The target is bacterial phosphoglycolate phosphatase.

Target sequence: MSFQLISQPKTIFWDFDGVIKDSIEVKTQAFVKLFASSGTEVAKRVCEHHLANGGMSRFDKLPIYLQWAGEDPSPPRVSECCGQFGQMVLQGVVDAPWVPGAETYLRVNPHQQMFVLVSATPQDELEQILQALNLTGCFMGIFGAPIRKQDAIRMMITEHGLDASACLMIGDARADLEAAEANQIQFMLRRHETNAKVFAGYTGPSVKEFTAL

Starting minibinder sequence: MSKYEERQDFIDSFEKYLVEMMEEKYYVGKYSDKISFEEFYKLKLEEYKKKHPEEYKLYEKAKKQ

Here is the predicted structure of the unmutated complex.
Amino acid sequence: MSFQLISQPKTIFWDFDGVIKDSIEVKTQAFVKLFASSGTEVAKRVCEHHLANGGMSRFDKLPIYLQWAGEDPSPPRVSECCGQFGQMVLQGVVDAPWVPGAETYLRVNPHQQMFVLVSATPQDELEQILQALNLTGCFMGIFGAPIRKQDAIRMMITEHGLDASACLMIGDARADLEAAEANQIQFMLRRHETNAKVFAGYTGPSVKEFTAL
Amino acid sequence: MSKYEERQDFIDSFEKYLVEMMEEKYYVGKYSDKISFEEFYKLKLEEYKKKHPEEYKLYEKAKKQ
Repeated sequence: MSFQLISQPKTIFWDFDGVIKDSIEVKTQAFVKLFASSGTEVAKRVCEHHLANGGMSRFDKLPIYLQWAGEDPSPPRVSECCGQFGQMVLQGVVDAPWVPGAETYLRVNPHQQMFVLVSATPQDELEQILQALNLTGCFMGIFGAPIRKQDAIRMMITEHGLDASACLMIGDARADLEAAEANQIQFMLRRHETNAKVFAGYTGPSVKEFTAL
Repeated sequence: MSKYEERQDFIDSFEKYLVEMMEEKYYVGKYSDKISFEEFYKLKLEEYKKKHPEEYKLYEKAKKQ
């Protein structure tokens, strides 16, 4: 089932976190580490807010968390904190395990498909991550914030004259499913423990890993 | 959400991202001792347009509506 679905499209749009790398906890750990010295209650509150607000950027979250820590969220301080967060994320993603089989599939490209990366990660950070992993050359397009995932998909389909029926989006979050639906392309869910509850009712195509593909 | 609201949200998010990303670079890179943020922003925006021309065109098209 999953081998035939992933091997048949001419184009695959890839989410990064939770699909290519098991890096979902990297951002949570970075937020918690940044505020650990502010006390366990602040760090717990930061963790809970972050997990409840997946749609908020670090630029929106960090001023709130700085205030909870008793600091003034001035532009220089927020910027410093964002930079520290970005470095922790870069290192954490590099150190995170690969989703099994993902590295090989991307580097080998056994079915000679077009790969496009679409991520909520800020563009410069996404590029730094891919350079550190030596994956930049695997992708025809690399799209992070501020470009929305649905718009990145639409841009590629339009620019390259792609057949939507020959496109697949692989993701691990509802935003990925919604981006696929907005462009009327197929979706494959990468299942893991963190998204099991959110996708309990999902009956479409899914994989836990990319081995044996 | 209406198409107008979605387009305005995209425009707002795009502009917010550019300001926030460049503000981070400005302070972390210690450019605040050298030039104003406004001059730094203008220079970095031109770099962005060269590196991401199709993304910037999408933004400009949204603003024309």

All structures and binding outcomes here are computed predictions, not laboratory measurements.

## Mutant 1: E15Q/V28S

In binder helix 1, E15 has no steady partner and V28 grazes target S79 and E80. The predicted result of E15Q/V28S is a loss of binding relative to the start, which remains the running best. Q15 stays free and S28 grazes only target S79, while binder M21 gains contact with target D124. The loss cannot be assigned to either change alone.

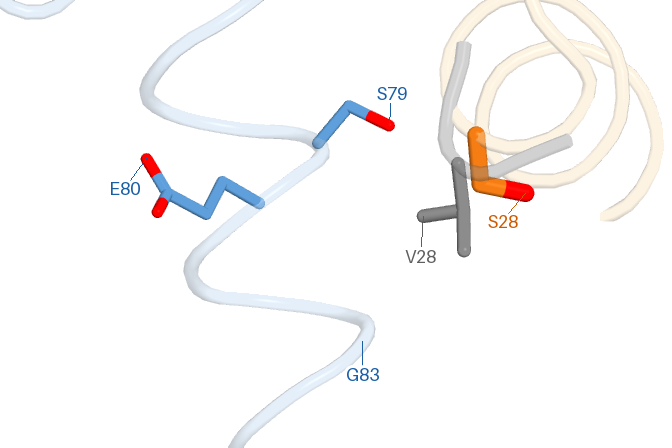
V28S near target S79, E80 and G83, with the old side chain gray, the new one orange and target residues blue. Only one of the repeated predictions is pictured each time, with dashes for its possible hydrogen bonds; the text goes by what most predictions agree on, which may be fewer bonds.

## Mutant 2: E24Y

E24, in binder helix 1, rests against target S79 and C82. E24Y is predicted to strongly disfavor complex formation. No reliable bound arrangement emerges, perhaps because the bulky ring cannot fit against this target helix.

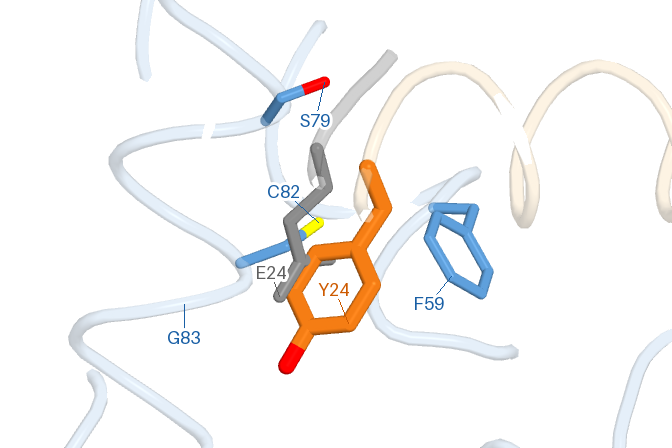
E24Y with target F59, S79, C82 and G83.

## Mutant 3: F10Y

F10, early in binder helix 1, lies against target R148. The F10Y form is predicted to perform worse than the running best. The ring still meets R148, so the contacts do not explain the cost of the added hydroxyl.

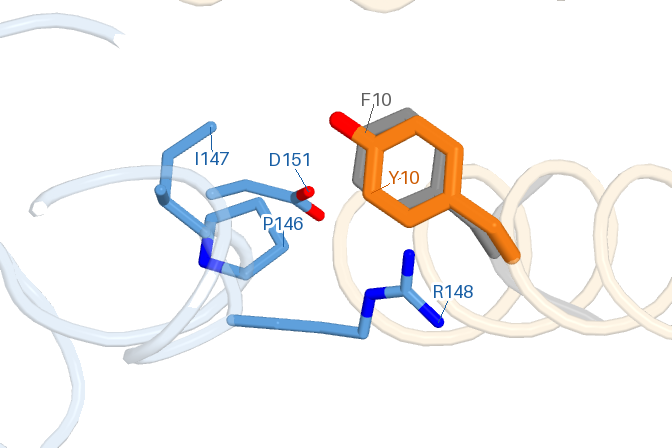
F10Y with target P146, I147, R148 and D151.

## Mutant 4: H52S

H52, in the loop between binder helices 2 and 3, touches target Q123. Next to the running best, H52S is expected to bind far worse. The binder cannot be placed with confidence; serine may be too short to supply the support that histidine gives.

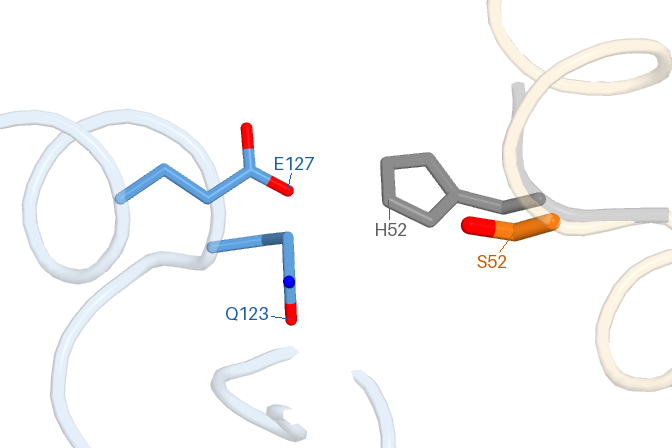
H52S overlaid on the earlier design's pose, with target Q123 and E127.

## Mutant 5: E20D/Y48T

Binder E20, in helix 1, contacts target F59 close to the like-charged D60, while binder Y48, in helix 2, brushes target P146. After E20D/Y48T, predicted binding deteriorates sharply, and the complex has no dependable geometry. Aspartate keeps the charge with less reach and threonine removes a ring, so either could be responsible.

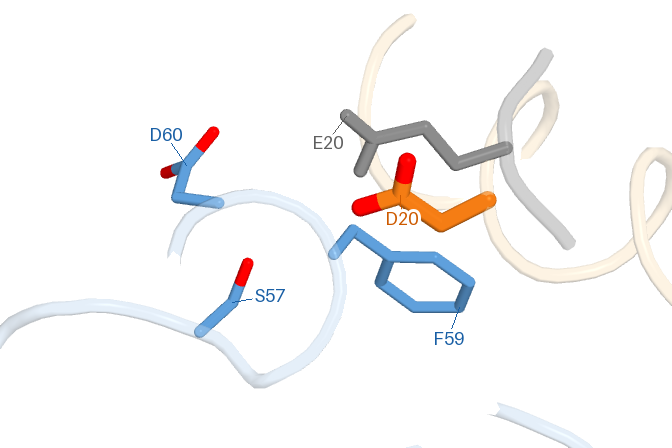
E20D overlaid on the earlier design's pose, with target S57, F59 and D60.

## Mutant 6: Y27Q

Y27, late in binder helix 1, covers target P75, P76 and S79. For Y27Q, the computed result is a large loss relative to the running best. No convincing complex forms. Lost packing against the prolines may contribute, but this one substitution cannot show that a ring is required.

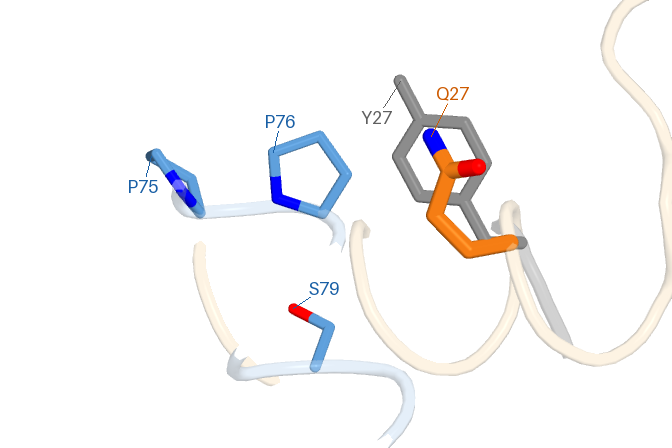
Y27Q with target P75, P76 and S79.

## Mutant 7: L58Y

L58, in binder helix 3, sits against target D151 and M155. L58Y is predicted to favor complex formation and becomes the running best. Tyrosine keeps both contacts and adds hydrogen bonds to target D151 and R154, while binder E24 gains one to the backbone of target G83. A ring with a polar tip plausibly suits this patch, where methionine borders charged residues.

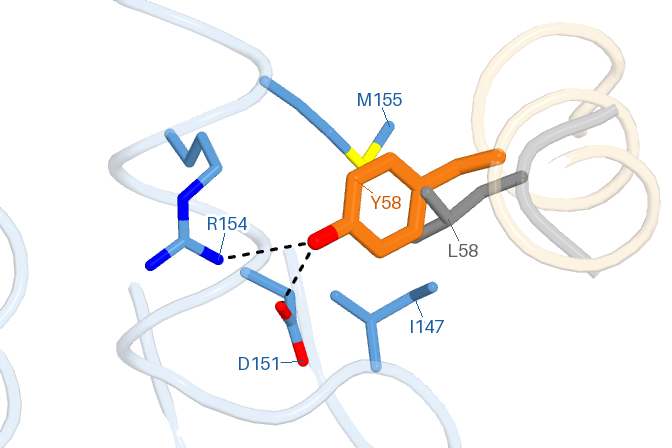
L58Y with target I147, D151, R154 and M155.

## Mutant 8: E20M

Binder E20 leans on target F59 while holding its carboxylate near target D60. In the model, the E20M form performs far better than the running best, and the change is carried forward with L58Y.

Methionine keeps the F59 contact, probably relieving charge repulsion while offering the ring a nonpolar partner. The interface also shifts. Target R148 loses binder F10 but gains a salt bridge with binder D9, along with packing and a hydrogen bond from binder S13. Binder Y17 stops packing against target A145, and binder Y58 loses its hydrogen bond to target D151.

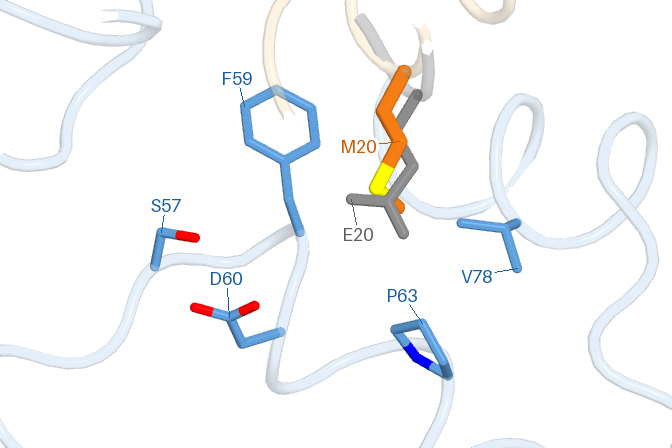
E20M with target S57, F59, D60, P63 and V78.

## Mutant 9: K51Q

K51, in binder helix 2, forms a salt bridge with target E127. K51Q is predicted to bind about as well as the running best and is not kept. Glutamine finds no lasting partner, and binder E54 leaves target M155. The bridge seems to contribute little, as is common where water competes for charged groups.

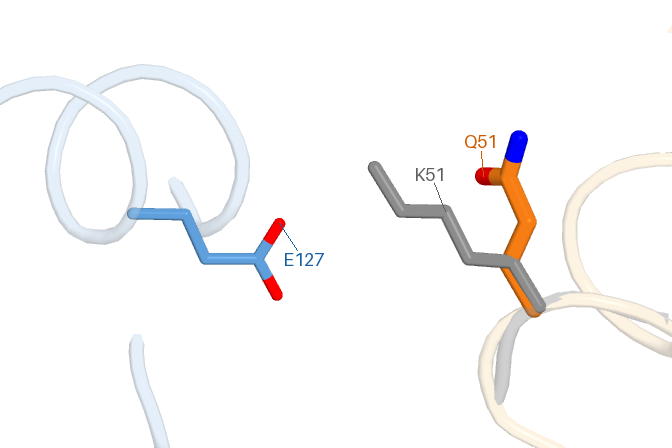
K51Q with target E127.

## Mutant 10: Y27F

Binder Y27 lies across target P75, P76 and S79. After Y27F, modelled binding remains comparable, and the running best stands. Phenylalanine preserves all these contacts, suggesting that the hydroxyl is dispensable.

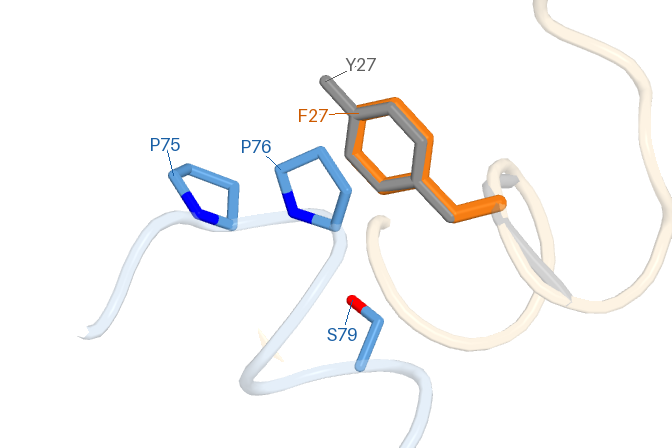
Y27F with target P75, P76 and S79.

## Mutant 11: V28I/Y58F

Binder V28 skims target S79, E80 and G83, and binder Y58 now rests on target M155 and E159. The prediction for V28I/Y58F is parity with the running best, so neither change is kept. I28 remains marginal, while F58 contacts target R154, M155 and E159. Binder D9 loses its salt bridge, and binder F14 and E24 lose packing against target I147 and G83, respectively. In this background, a plain ring may suffice at position 58.

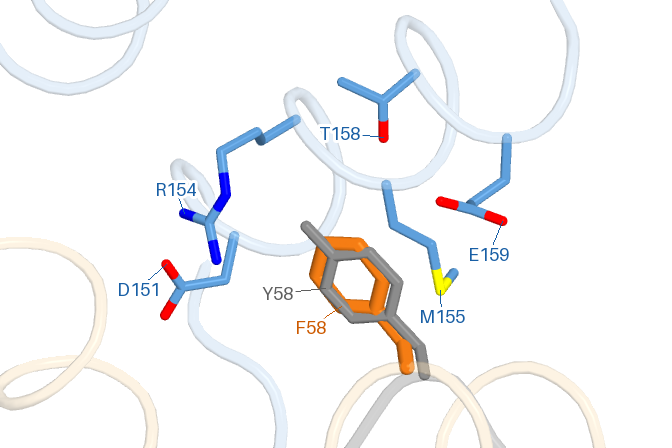
Y58F with target D151, R154, M155, T158 and E159.

## Mutant 12: M21V/E55M

Binder M21, in helix 1, touches target F59, A145 and P146; binder E55, in helix 3, touches target F143, I147 and M155. M21V/E55M is expected to leave complex formation essentially unaffected and is set aside. V21 loses target P146, M55 retains only target I147, and binder F10 slips off that same isoleucine. These contacts may be expendable, or the two changes may offset each other.

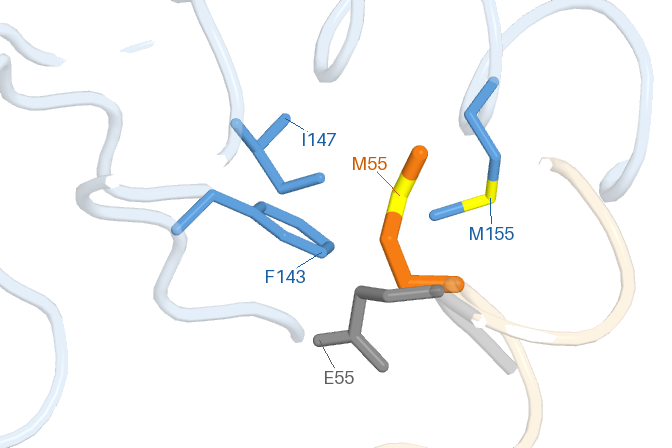
E55M with target F143, I147 and M155.

## Mutant 13: E23Q

E23, in binder helix 1, touches target P75 and hydrogen-bonds through its own backbone to target S79. The E23Q form is computed to perform on a par with the running best, which is retained. The P75 contact disappears, as does that between binder E54 and target M155. The backbone bond survives, which may explain why the charge matters little.

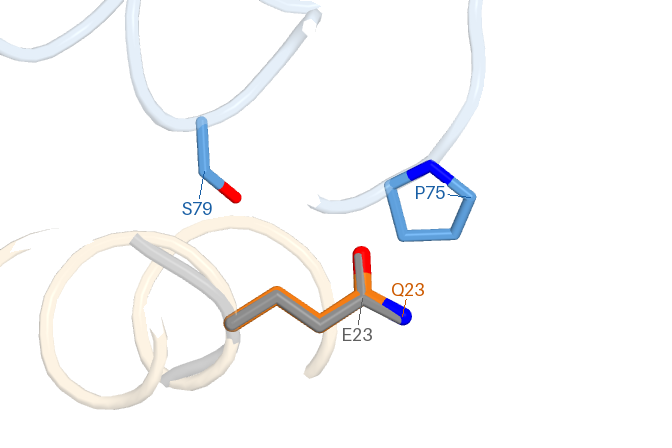
E23Q with target P75 and S79.

## Mutant 14: F10N/F14V

In binder helix 1, F10 now meets target I147 and D151, and F14 meets target P146 and I147. Next to the running best, F10N/F14V is predicted to bind far worse. N10 makes no stable contact, and V14 touches target R148 instead. That arginine loses its bridge to binder D9 and its packing with binder S13 and Y17. The rings probably anchor the helix on this target loop, though their separate shares are unknown.

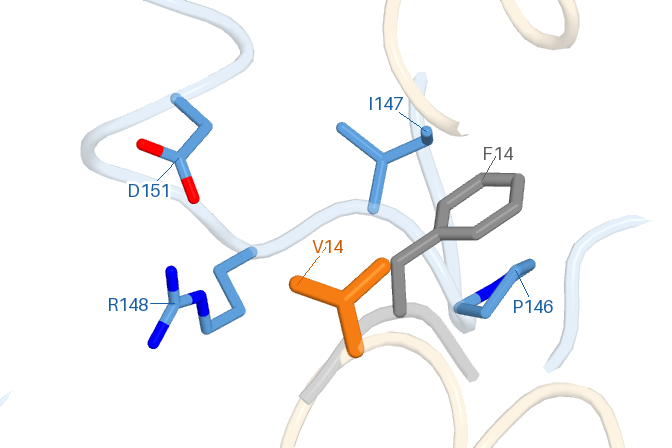
F14V with target P146, I147, R148 and D151.

## Mutant 15: M21G/E54R

Binder M21 contacts target F59, A145 and P146, while E54, in binder helix 3, touches target M155 and hydrogen-bonds to target H160. After M21G/E54R, predicted binding stays comparable, and the running best is unchanged. G21 only brushes target F59; R54 lies against target F143 and M155 and pairs with target E159. Binder D9, F10 and Y58 lose contacts with target R148, I147 and E159, respectively. The new salt bridge may compensate for lost packing.

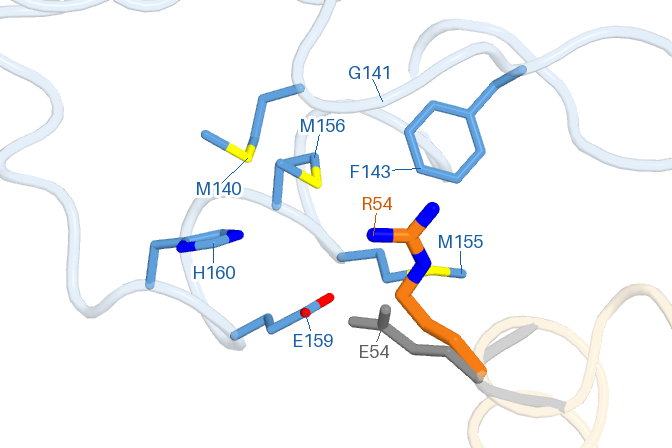
E54R with nearby target residues, including F143, M155, E159 and H160.

## Mutant 16: Y27E

Binder Y27 spans target P75, P76 and S79. For Y27E, the computed result is parity with the running best, and tyrosine stays. Glutamate holds P76 and S79, while binder E23 loses target P75 and binder D9 loses its bridge. A ring thus appears unnecessary here. The contacts do not explain why glutamine fares so differently, although that mutant lacks E20M and L58Y.

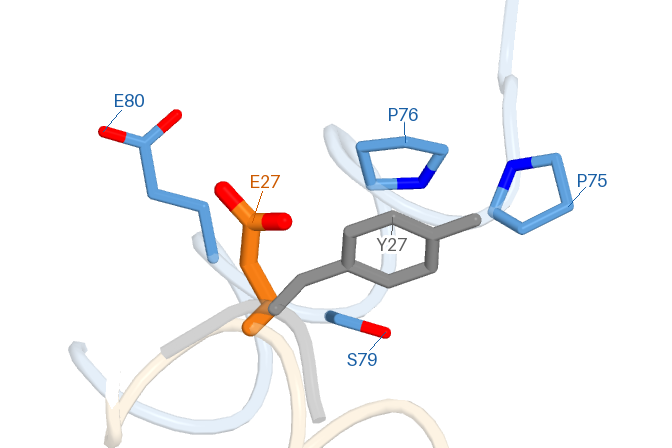
Y27E with target P75, P76, S79 and E80.

## Mutant 17: M22I/E55V

M22, in binder helix 1, has no steady target partner, and binder E55 lies on target F143, I147 and M155. M22I/E55V is predicted to favor complex formation, and both changes are kept. I22 stays off the target and V55 keeps the same partners, although binder D9 loses its bridge. Valine plausibly suits this nonpolar patch better than a carboxylate, but an effect of I22 within the binder cannot be excluded.

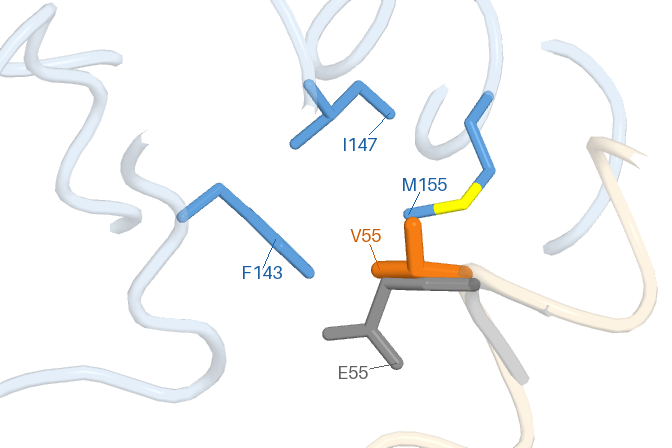
E55V with target F143, I147 and M155.

## What the target wants

The overall best is E20M/M22I/E55V/L58Y, predicted to bind far better than the start.

Final sequence: MSKYEERQDFIDSFEKYLVMMIEEKYYVGKYSDKISFEEFYKLKLEEYKKKHPEVYKYYEKAKKQ

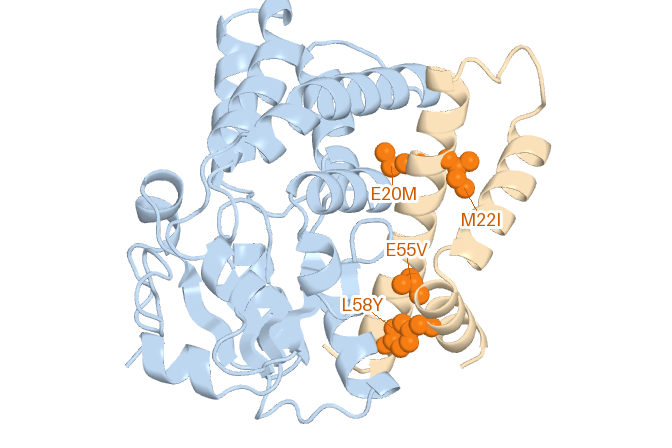
The final complex, with the target pale blue, the binder pale orange and side chains that differ from the start as orange spheres.

In binder helix 1, the predictions favor an uncharged, nonpolar side chain such as methionine at position 20, beside target F59 and D60, and phenylalanines at 10 and 14, near target P146 and I147. In helix 3, they favor an aromatic residue at 58 against target M155, and valine at 55 on the neighboring nonpolar patch, at least when accompanied by binder I22.

They argue against a bulky ring at binder position 24, a hydroxyl on F10, shrinking both phenylalanines, shortening H52 to serine, and the E20D/Y48T and E15Q/V28S pairs. Position 27 accepts tyrosine, phenylalanine or glutamate in the improved binder, but glutamine is costly in the starting one. The charges at binder positions 23 and 51 appear optional, so matching the target's nonpolar patches and avoiding like charges seem to matter more than preserving every salt bridge.